Antibody variants against a bacterial GATA-type domain-containing protein

The target was a bacterial GATA-type domain-containing protein.

Target sequence: MGHNDHMEDDGFNDFLQEVLNGESLEKATEGITKLVIDKGVNSLSEKQRYVFKRDVLDVYTIDGCTRCESPVPWSEMYAATDNGGLCNYCWHMSEKIKHE

Starting antibody Fv, with heavy (H:) and light (L:) chains each numbered sequentially: VH: QVQLVQSGAEVKKPGASVKVSCKGSGYEFVLYKLHWVRQAPGQRLEWIGEIELFVLKTKYNQKFKGRVTLTVDISASTAYMELSSLRSEDTAVYYCARGGRAELAGFGIWGQGTLVTVSS VL: DVVMTQSPLSLPVTPGEPASISCRSSQSLLRSHGRNYLNWYLQKPGQSPQLLIYGASNRFSGVPDRFSGSGSGTDFTLKISRVEAEDVGVYYCMQNLEAPYTFGQGTKVEIK

The two are predicted to dock like this:
Amino acid sequence: MGHNDHMEDDGFNDFLQEVLNGESLEKATEGITKLVIDKGVNSLSEKQRYVFKRDVLDVYTIDGCTRCESPVPWSEMYAATDNGGLCNYCWHMSEKIKHE
Amino acid sequence: QVQLVQSGAEVKKPGASVKVSCKGSGYEFVLYKLHWVRQAPGQRLEWIGEIELFVLKTKYNQKFKGRVTLTVDISASTAYMELSSLRSEDTAVYYCARGGRAELAGFGIWGQGTLVTVSS
Amino acid sequence: DVVMTQSPLSLPVTPGEPASISCRSSQSLLRSHGRNYLNWYLQKPGQSPQLLIYGASNRFSGVPDRFSGSGSGTDFTLKISRVEAEDVGVYYCMQNLEAPYTFGQGTKVEIK
Repeated sequence: MGHNDHMEDDGFNDFLQEVLNGESLEKATEGITKLVIDKGVNSLSEKQRYVFKRDVLDVYTIDGCTRCESPVPWSEMYAATDNGGLCNYCWHMSEKIKHE
Repeated sequence: QVQLVQSGAEVKKPGASVKVSCKGSGYEFVLYKLHWVRQAPGQRLEWIGEIELFVLKTKYNQKFKGRVTLTVDISASTAYMELSSLRSEDTAVYYCARGGRAELAGFGIWGQGTLVTVSS
Repeated sequence: DVVMTQSPLSLPVTPGEPASISCRSSQSLLRSHGRNYLNWYLQKPGQSPQLLIYGASNRFSGVPDRFSGSGSGTDFTLKISRVEAEDVGVYYCMQNLEAPYTFGQGTKVEIK
């Protein structure tokens, strides 16, 4: 039985939609991202997978929370790239500290 | 549920090849790296290589240079490790394992292991 | 290759007592942003390895809090605050900083 078996996988398409809503992607990258949301990652050709990794995954994902080092679930991933690399828990902790 | 299920045990003669399968279910299989690790009887775990399933990029432990090939059938959510020119010292349990999305995360999901026995 | 060295290699324990396992790497596992690329695994008899600790000190989901990891750079420790009978098996450290990823020799923990 693996770690957090279902949590991160459930949020992937929502994460991609957040990227589409918040970013001005190149036309080809935008089309590929919409195709993934519509038909899944397995629908991509080899060339499309390369572009998707380079221009979406590598750009808009992080290598874990900068404070607690925990993996960031897909549901928190887009916000984390805008808040300095924090998972939701660590982000809320940092906001509480600012207000004392 | 997230799991990796491997093919059954194999008995091979020296000089032959073996191909072990690893089927993933319960998650987006191609979004993660898949690693292969073996363990000879009484020995430490030994990393064989990884395949970045999304772009089909591989890295191999130089110890296995030229003898190991990692592949994937994306539509079947199944990865394969082929080891050629088998020797008796290749007798081991072979595991597939999923790395996390973050590079820091370790191997959180492991297959059940496949015993490969190489004997004359 | 990064060489991982564990001590002790054999650790007989009495249930209820603490246990400590050391792991040293031949080069620093500390990267930018202060992260250490060090895992701990337990392989119970007849089973696949299972992840206990990643990032030197982060417990994997479902791992009891009696397991803790510490250390940085080249020197790391796994502690079990009170050993239970189900904790027997072989413990491995692994570095996942650079390929080839490498494991320690293993520490066999068993009931005395």

All structures and binding outcomes here were predicted by computer from a model's assessment of the interface, and none was measured.

Variant 1. Changing H:glutamate 28 to aspartate, in CDR-H1, gave a design that ranked worse than the start. The replacement kept the negative charge but drew it one methylene group closer to the backbone. Neither antibody could be placed reliably on the target, so no contact explained the decline. The starting design remained the incumbent.

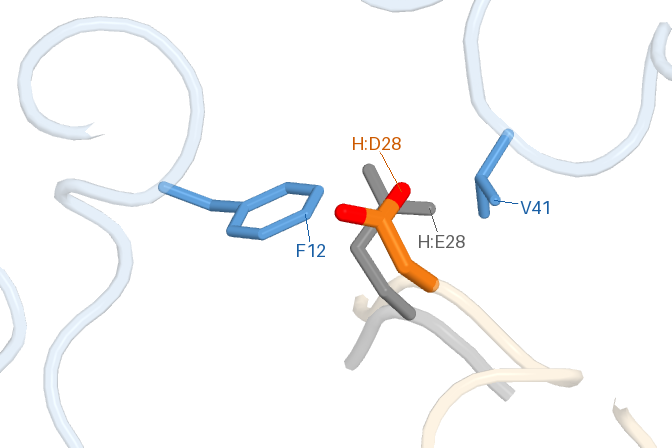
H:glutamate 28 to aspartate, with the old side chain in gray, the new one in orange, and target residues Phe12 and Val41 in blue. Here and below, any dashes link polar atoms that lie close in one sampled model; some don't hold up in repeat predictions, and the text doesn't count them.

Variant 2. The replacement of H:glutamate 103 to alanine, in CDR-H3, left the ranking about where it was. A flexible acidic side chain became a methyl group with little apparent consequence, although the binding geometry was uncertain both before and after. The incumbent kept its glutamate.

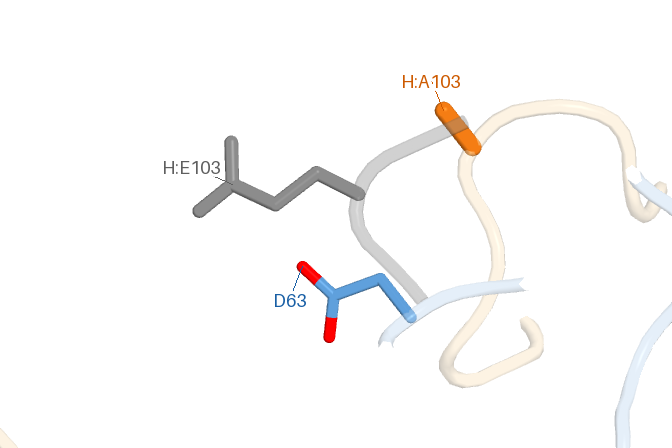
H:glutamate 103 to alanine, shown with target Asp63.

Variant 3. Next along the same loop, H:leucine 104 to lysine ranked worse. A branched hydrocarbon gave way to a long, positively charged side chain, which is generally costlier to remove from water. Without a dependable model of either complex, the actual cause remained open. Leucine was retained.

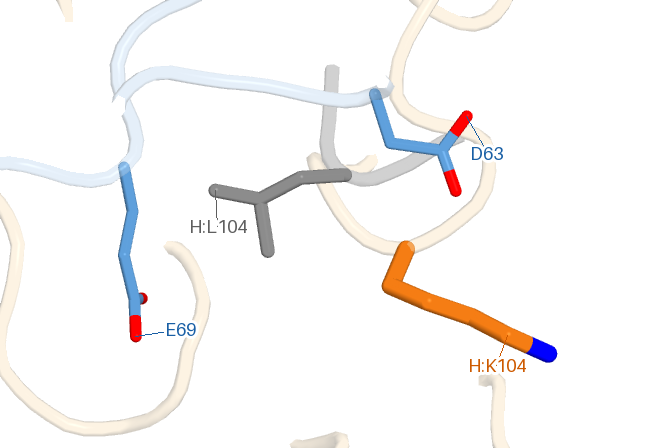
H:leucine 104 to lysine, shown with target Asp63 and Glu69.

Variant 4. The variant carrying H:glutamate 52 to aspartate, in CDR-H2, ranked below the incumbent and was dropped. Aspartate offered the same charge with less reach, so side-chain length may have mattered. The antibody's position was still unresolved, however, and no lost partner could be identified.

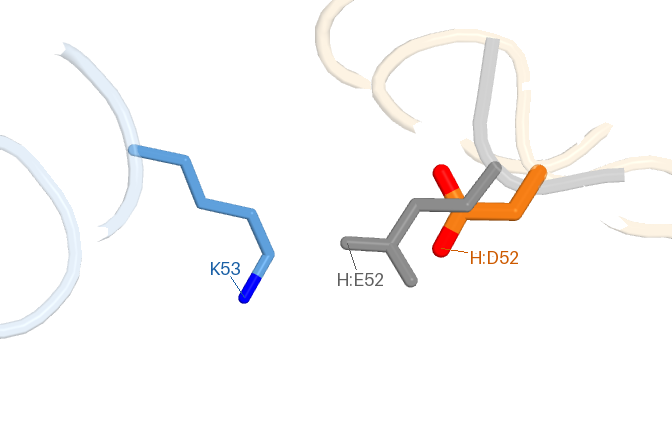
H:glutamate 52 to aspartate, shown with target Lys53.

Variant 5. In the light-chain framework, L:tyrosine 54 to isoleucine made no appreciable difference to the ranking. The incumbent gave no trustworthy picture of the tyrosine's contacts, while L:Ile54 only grazed target Glu69, Ser70 and Pro71. Such glancing contact suggested a position at the rim of the interface, where an aliphatic side chain had little to add. The replacement was not kept.

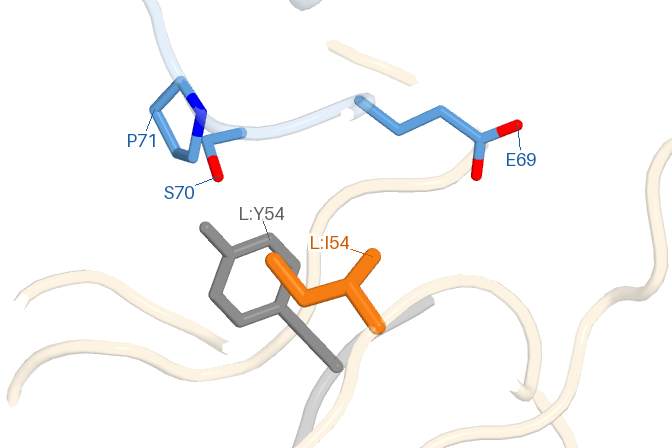
L:tyrosine 54 to isoleucine, shown with target Glu69, Ser70 and Pro71.

Variant 6. With the change of H:arginine 101 to phenylalanine, in CDR-H3, the design ranked worse. The aromatic ring preserved much of the bulk but had neither the charge nor the hydrogen-bond donors of the guanidinium group. Either loss could have contributed, but both complexes were too uncertain to tell. Arginine stayed.

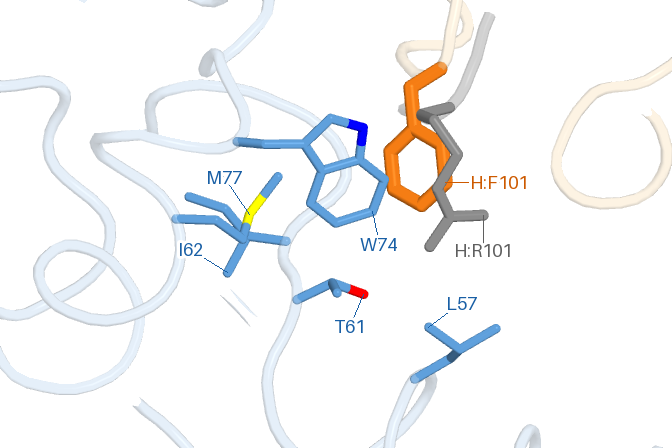
H:arginine 101 to phenylalanine, shown with target Leu57, Thr61, Ile62, Trp74 and Met77.

Variant 7. Changing H:phenylalanine 54 to leucine, in CDR-H2, produced a design that ranked far better and became the incumbent. Where the start had no settled orientation, H:Leu54 now lay against target Arg49 and Lys53 and made a backbone hydrogen bond to Arg49. Both of these helical residues carry their charges on long hydrocarbon stems, which can provide a good surface for an aliphatic side chain. Leucine plausibly fitted that surface in a way the larger, rigid ring could not.

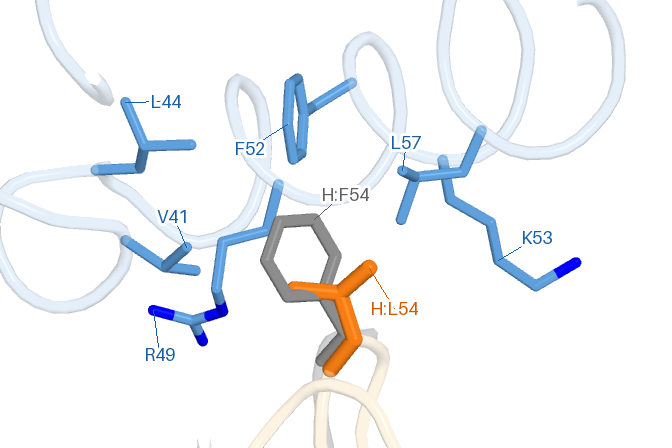
H:phenylalanine 54 to leucine, shown with target Val41, Leu44, Arg49, Phe52, Lys53 and Leu57.

Variant 8. Added to that design, H:alanine 102 to aspartate, in CDR-H3, ranked better and was carried forward. Both the old and the new residue rested against target Asp63, and the neighboring H:Glu103 lost its backbone hydrogen bond to that residue. These contacts did not account for the gain, particularly as two nearby carboxylates would normally repel. Aspartate can accept hydrogen bonds from backbone amides and favor particular turns, so a local adjustment of the loop was one possibility.

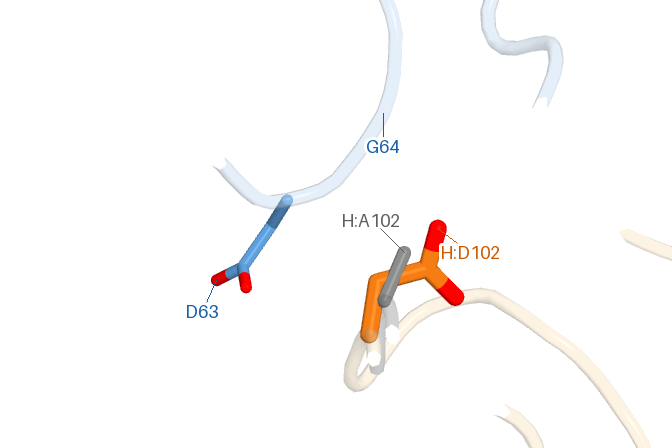
H:alanine 102 to aspartate, shown with target Asp63 and Gly64.

Variant 9. In CDR-L2, L:asparagine 58 to serine ranked worse than the incumbent. Each residue formed a hydrogen bond to target Glu69, and in the variant L:Tyr54 also gained one to the Glu69 backbone. The shorter serine may have met its partner with poorer geometry, but the contacts alone revealed no defect. Asparagine was retained.

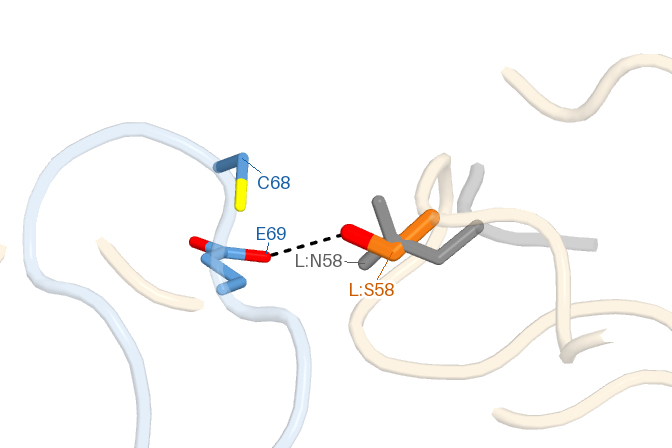
L:asparagine 58 to serine, shown with target Cys68 and Glu69.

Variant 10. The replacement of H:tyrosine 27 to arginine, in CDR-H1, lowered the ranking and was discarded. The tyrosine had only brushed target Glu8 and Asp9, whereas the arginine lay against Asp9 and formed a salt bridge with it. H:Ile74 also gained a backbone hydrogen bond to target Asn42. In exchange, Glu8 lost its packing with H:Val2 and its salt bridge with H:Arg98, and Asp9 lost its hydrogen bond with H:Tyr32. The new charge pair apparently disturbed an existing network that served this acidic loop better.

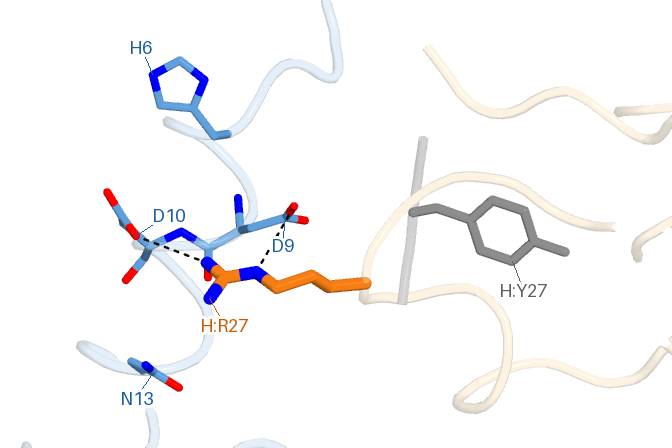
H:tyrosine 27 to arginine, with the old binder laid onto the new pose, shown with target His6, Asp9, Asp10 and Asn13.

Variant 11. Also in CDR-H1, H:leucine 31 to isoleucine ranked far worse. Leucine had rested on target Phe12, while isoleucine touched Val41, Leu57 and Trp74 as well. H:Ile74 gained a backbone hydrogen bond to target Asn42, and H:Arg101 a hydrogen bond to target Thr61. However, H:Glu28 exchanged its packing and backbone hydrogen bond with target Asp9 for contact with Phe12, and H:Tyr32 again lost its bond to Asp9. Isoleucine branches next to the backbone and may have reshaped the loop enough to loosen its hold on Asp9. The incumbent kept leucine.

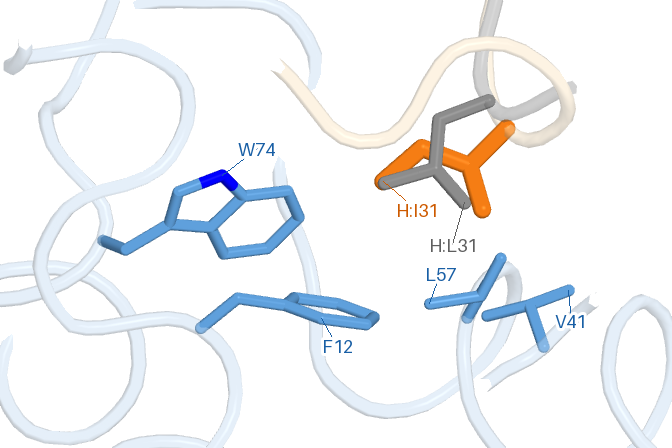
H:leucine 31 to isoleucine, shown with target Phe12, Val41, Leu57 and Trp74.

Variant 12. One position earlier, H:valine 30 to leucine ranked better and joined H:Leu54 and H:Asp102 in the incumbent. Valine had contacted target Val41, and the longer leucine reached both Val41 and Asn42. Nearby, H:Tyr27 gained a backbone hydrogen bond to target His6, and H:Glu28 settled against the same histidine. The extra reach probably helped by covering more of the target helix while leaving the contacts with Glu8 and Asp9 intact.

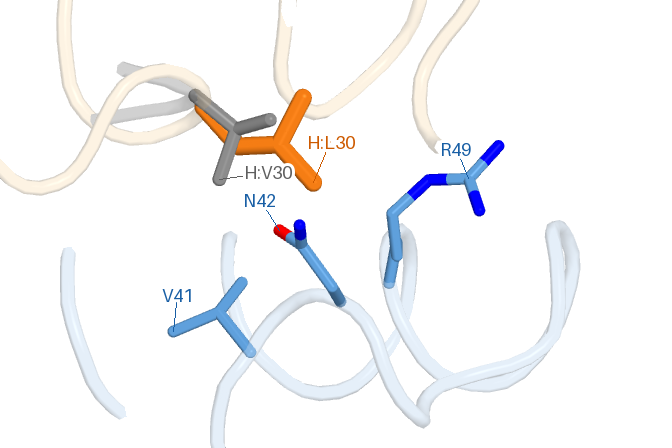
H:valine 30 to leucine, shown with target Val41, Asn42 and Arg49.

Variant 13. Changing H:leucine 54 to phenylalanine, the starting residue, gave a design that ranked far worse. The ring kept leucine's contacts with target Arg49 and Lys53, along with the backbone hydrogen bond, and added Val41, Phe52 and Leu57, but the antibody shifted on the target. H:Ile74 and H:Ser77 gained hydrogen bonds to target Asn42, and L:Arg35 a salt bridge with target Glu69. Meanwhile H:Val2 lost its packing against target Glu8, and the recently acquired contacts of H:Tyr27 and H:Glu28 with target His6 disappeared. Accommodating the ring seemed to compromise the fit of the interface as a whole, and leucine stayed.

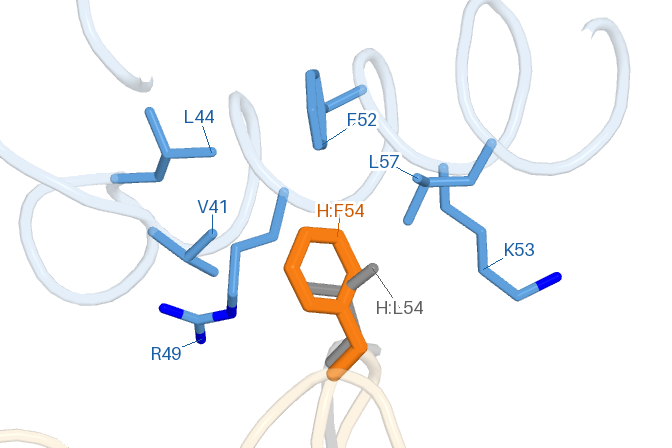
H:leucine 54 to phenylalanine, shown with target Val41, Leu44, Arg49, Phe52, Lys53 and Leu57.

Variant 14. In CDR-L1, L:arginine 35 to histidine ranked about level with the incumbent. Arginine had formed hydrogen bonds to the backbone of target Asp63, Gly64 and Cys65. Histidine bonded to Glu69 instead, and both packed against that glutamate. H:Leu104 moved its contact from Glu69 to Asp63, H:Val55 gained packing against target Tyr50, and target His6 lost its bond with H:Tyr27 and its packing with H:Glu28. Gains and losses appeared to balance, and the incumbent was unchanged.

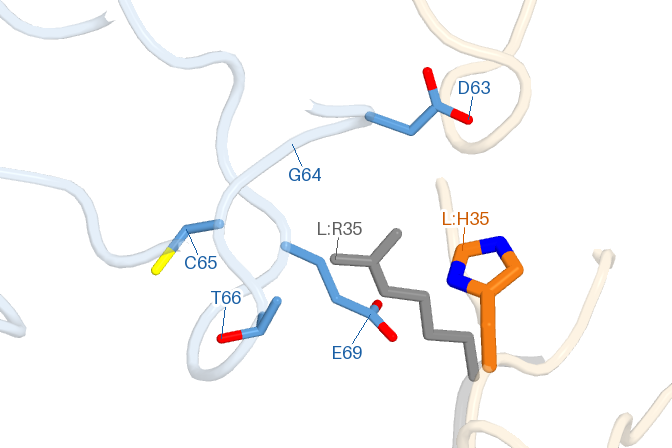
L:arginine 35 to histidine, shown with target Asp63, Gly64, Cys65, Thr66 and Glu69.

Variant 15. The variant with H:leucine 54 to alanine ranked far below the incumbent and was rejected. Leucine had lain along target Arg49 and Lys53, but with only a methyl group in its place the complex could no longer be modelled with confidence. Taken with the phenylalanine results, this suggested a narrow preference in size: enough hydrocarbon to seat CDR-H2 on the helix, but not so much as to displace the antibody.

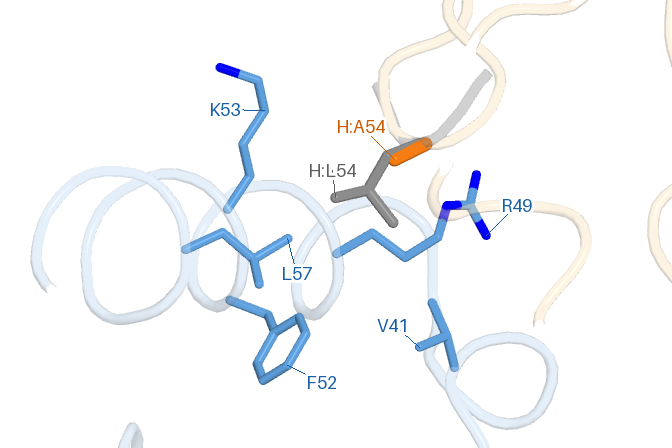
H:leucine 54 to alanine, shown with target Val41, Arg49, Phe52, Lys53 and Leu57.

Variant 16. Changing H:glutamate 28 to asparagine left the ranking essentially unchanged. Glutamate had packed against target His6 and Asp9 and made backbone hydrogen bonds to both. Asparagine kept only the Asp9 interactions, and the bond from H:Tyr27 to His6 also vanished. Thus neither the negative charge nor the His6 contacts seemed essential. Aspartate's poorer showing in variant 1, on a different background, remained unexplained. The incumbent kept glutamate.

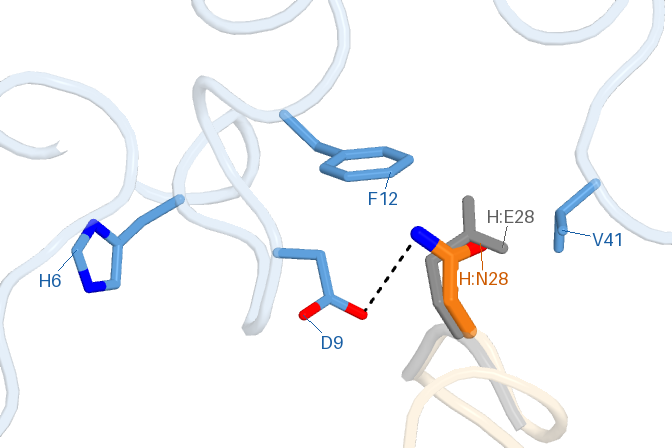
H:glutamate 28 to asparagine, shown with target His6, Asp9, Phe12 and Val41.

The best design overall was variant 12, which combined H:phenylalanine 54 to leucine, H:alanine 102 to aspartate and H:valine 30 to leucine. It ranked far better than the start, and its interface was predicted with confidence.

Final sequence: VH: QVQLVQSGAEVKKPGASVKVSCKGSGYEFLLYKLHWVRQAPGQRLEWIGEIELLVLKTKYNQKFKGRVTLTVDISASTAYMELSSLRSEDTAVYYCARGGRDELAGFGIWGQGTLVTVSS VL: DVVMTQSPLSLPVTPGEPASISCRSSQSLLRSHGRNYLNWYLQKPGQSPQLLIYGASNRFSGVPDRFSGSGSGTDFTLKISRVEAEDVGVYYCMQNLEAPYTFGQGTKVEIK

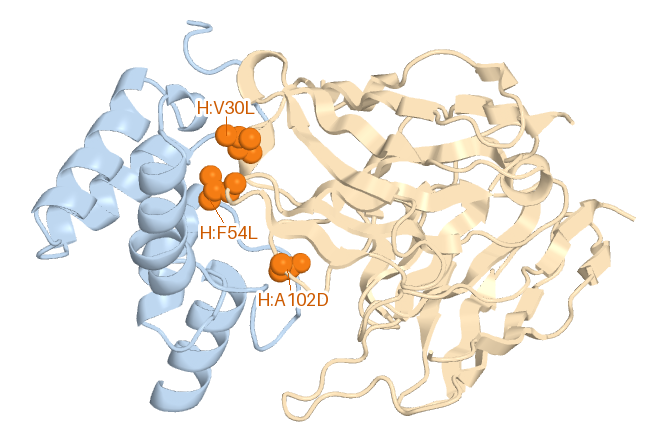
The whole final complex, with the target in pale blue, the binder in pale orange, and the side chains that differ from the start as orange spheres.

Against this target, the predictions favored above all aliphatic side chains of a particular size and shape facing the helices. Leucine at H:54, against target Arg49 and Lys53, ranked far above both phenylalanine and alanine. Leucine was also strongly preferred to isoleucine at H:31, on target Phe12, and preferred to valine at H:30, on target Val41 and Asn42. Beside these, H:Val55 packed against Lys53 and H:Glu52 formed a salt bridge with it, which the shorter aspartate might struggle to make.

Toward the target's loops, the predictions favored a largely polar network. H:Arg98 paired with target Glu8, while H:Tyr32 and the backbone of H:Glu28 bonded to target Asp9. In CDR-H3, the preferred residues were H:Arg101, which bonded to the backbone of target Val72 and lay against Trp74; H:Asp102, which in the final model bonded to the backbone of target Gly64; and the nonpolar H:Leu104, against target Glu69. Asparagine at L:58 was a better partner for Glu69 than serine. There was more latitude at L:35, which tolerated histidine, and at H:28, which tolerated asparagine.

The predictions disfavored lysine at H:104 and arginine at H:27, despite the acidic target residues nearby, as well as phenylalanine at H:101. They also disfavored replacements that added local contacts at the expense of those with target Glu8 and Asp9, since every variant seen to make that trade ranked worse.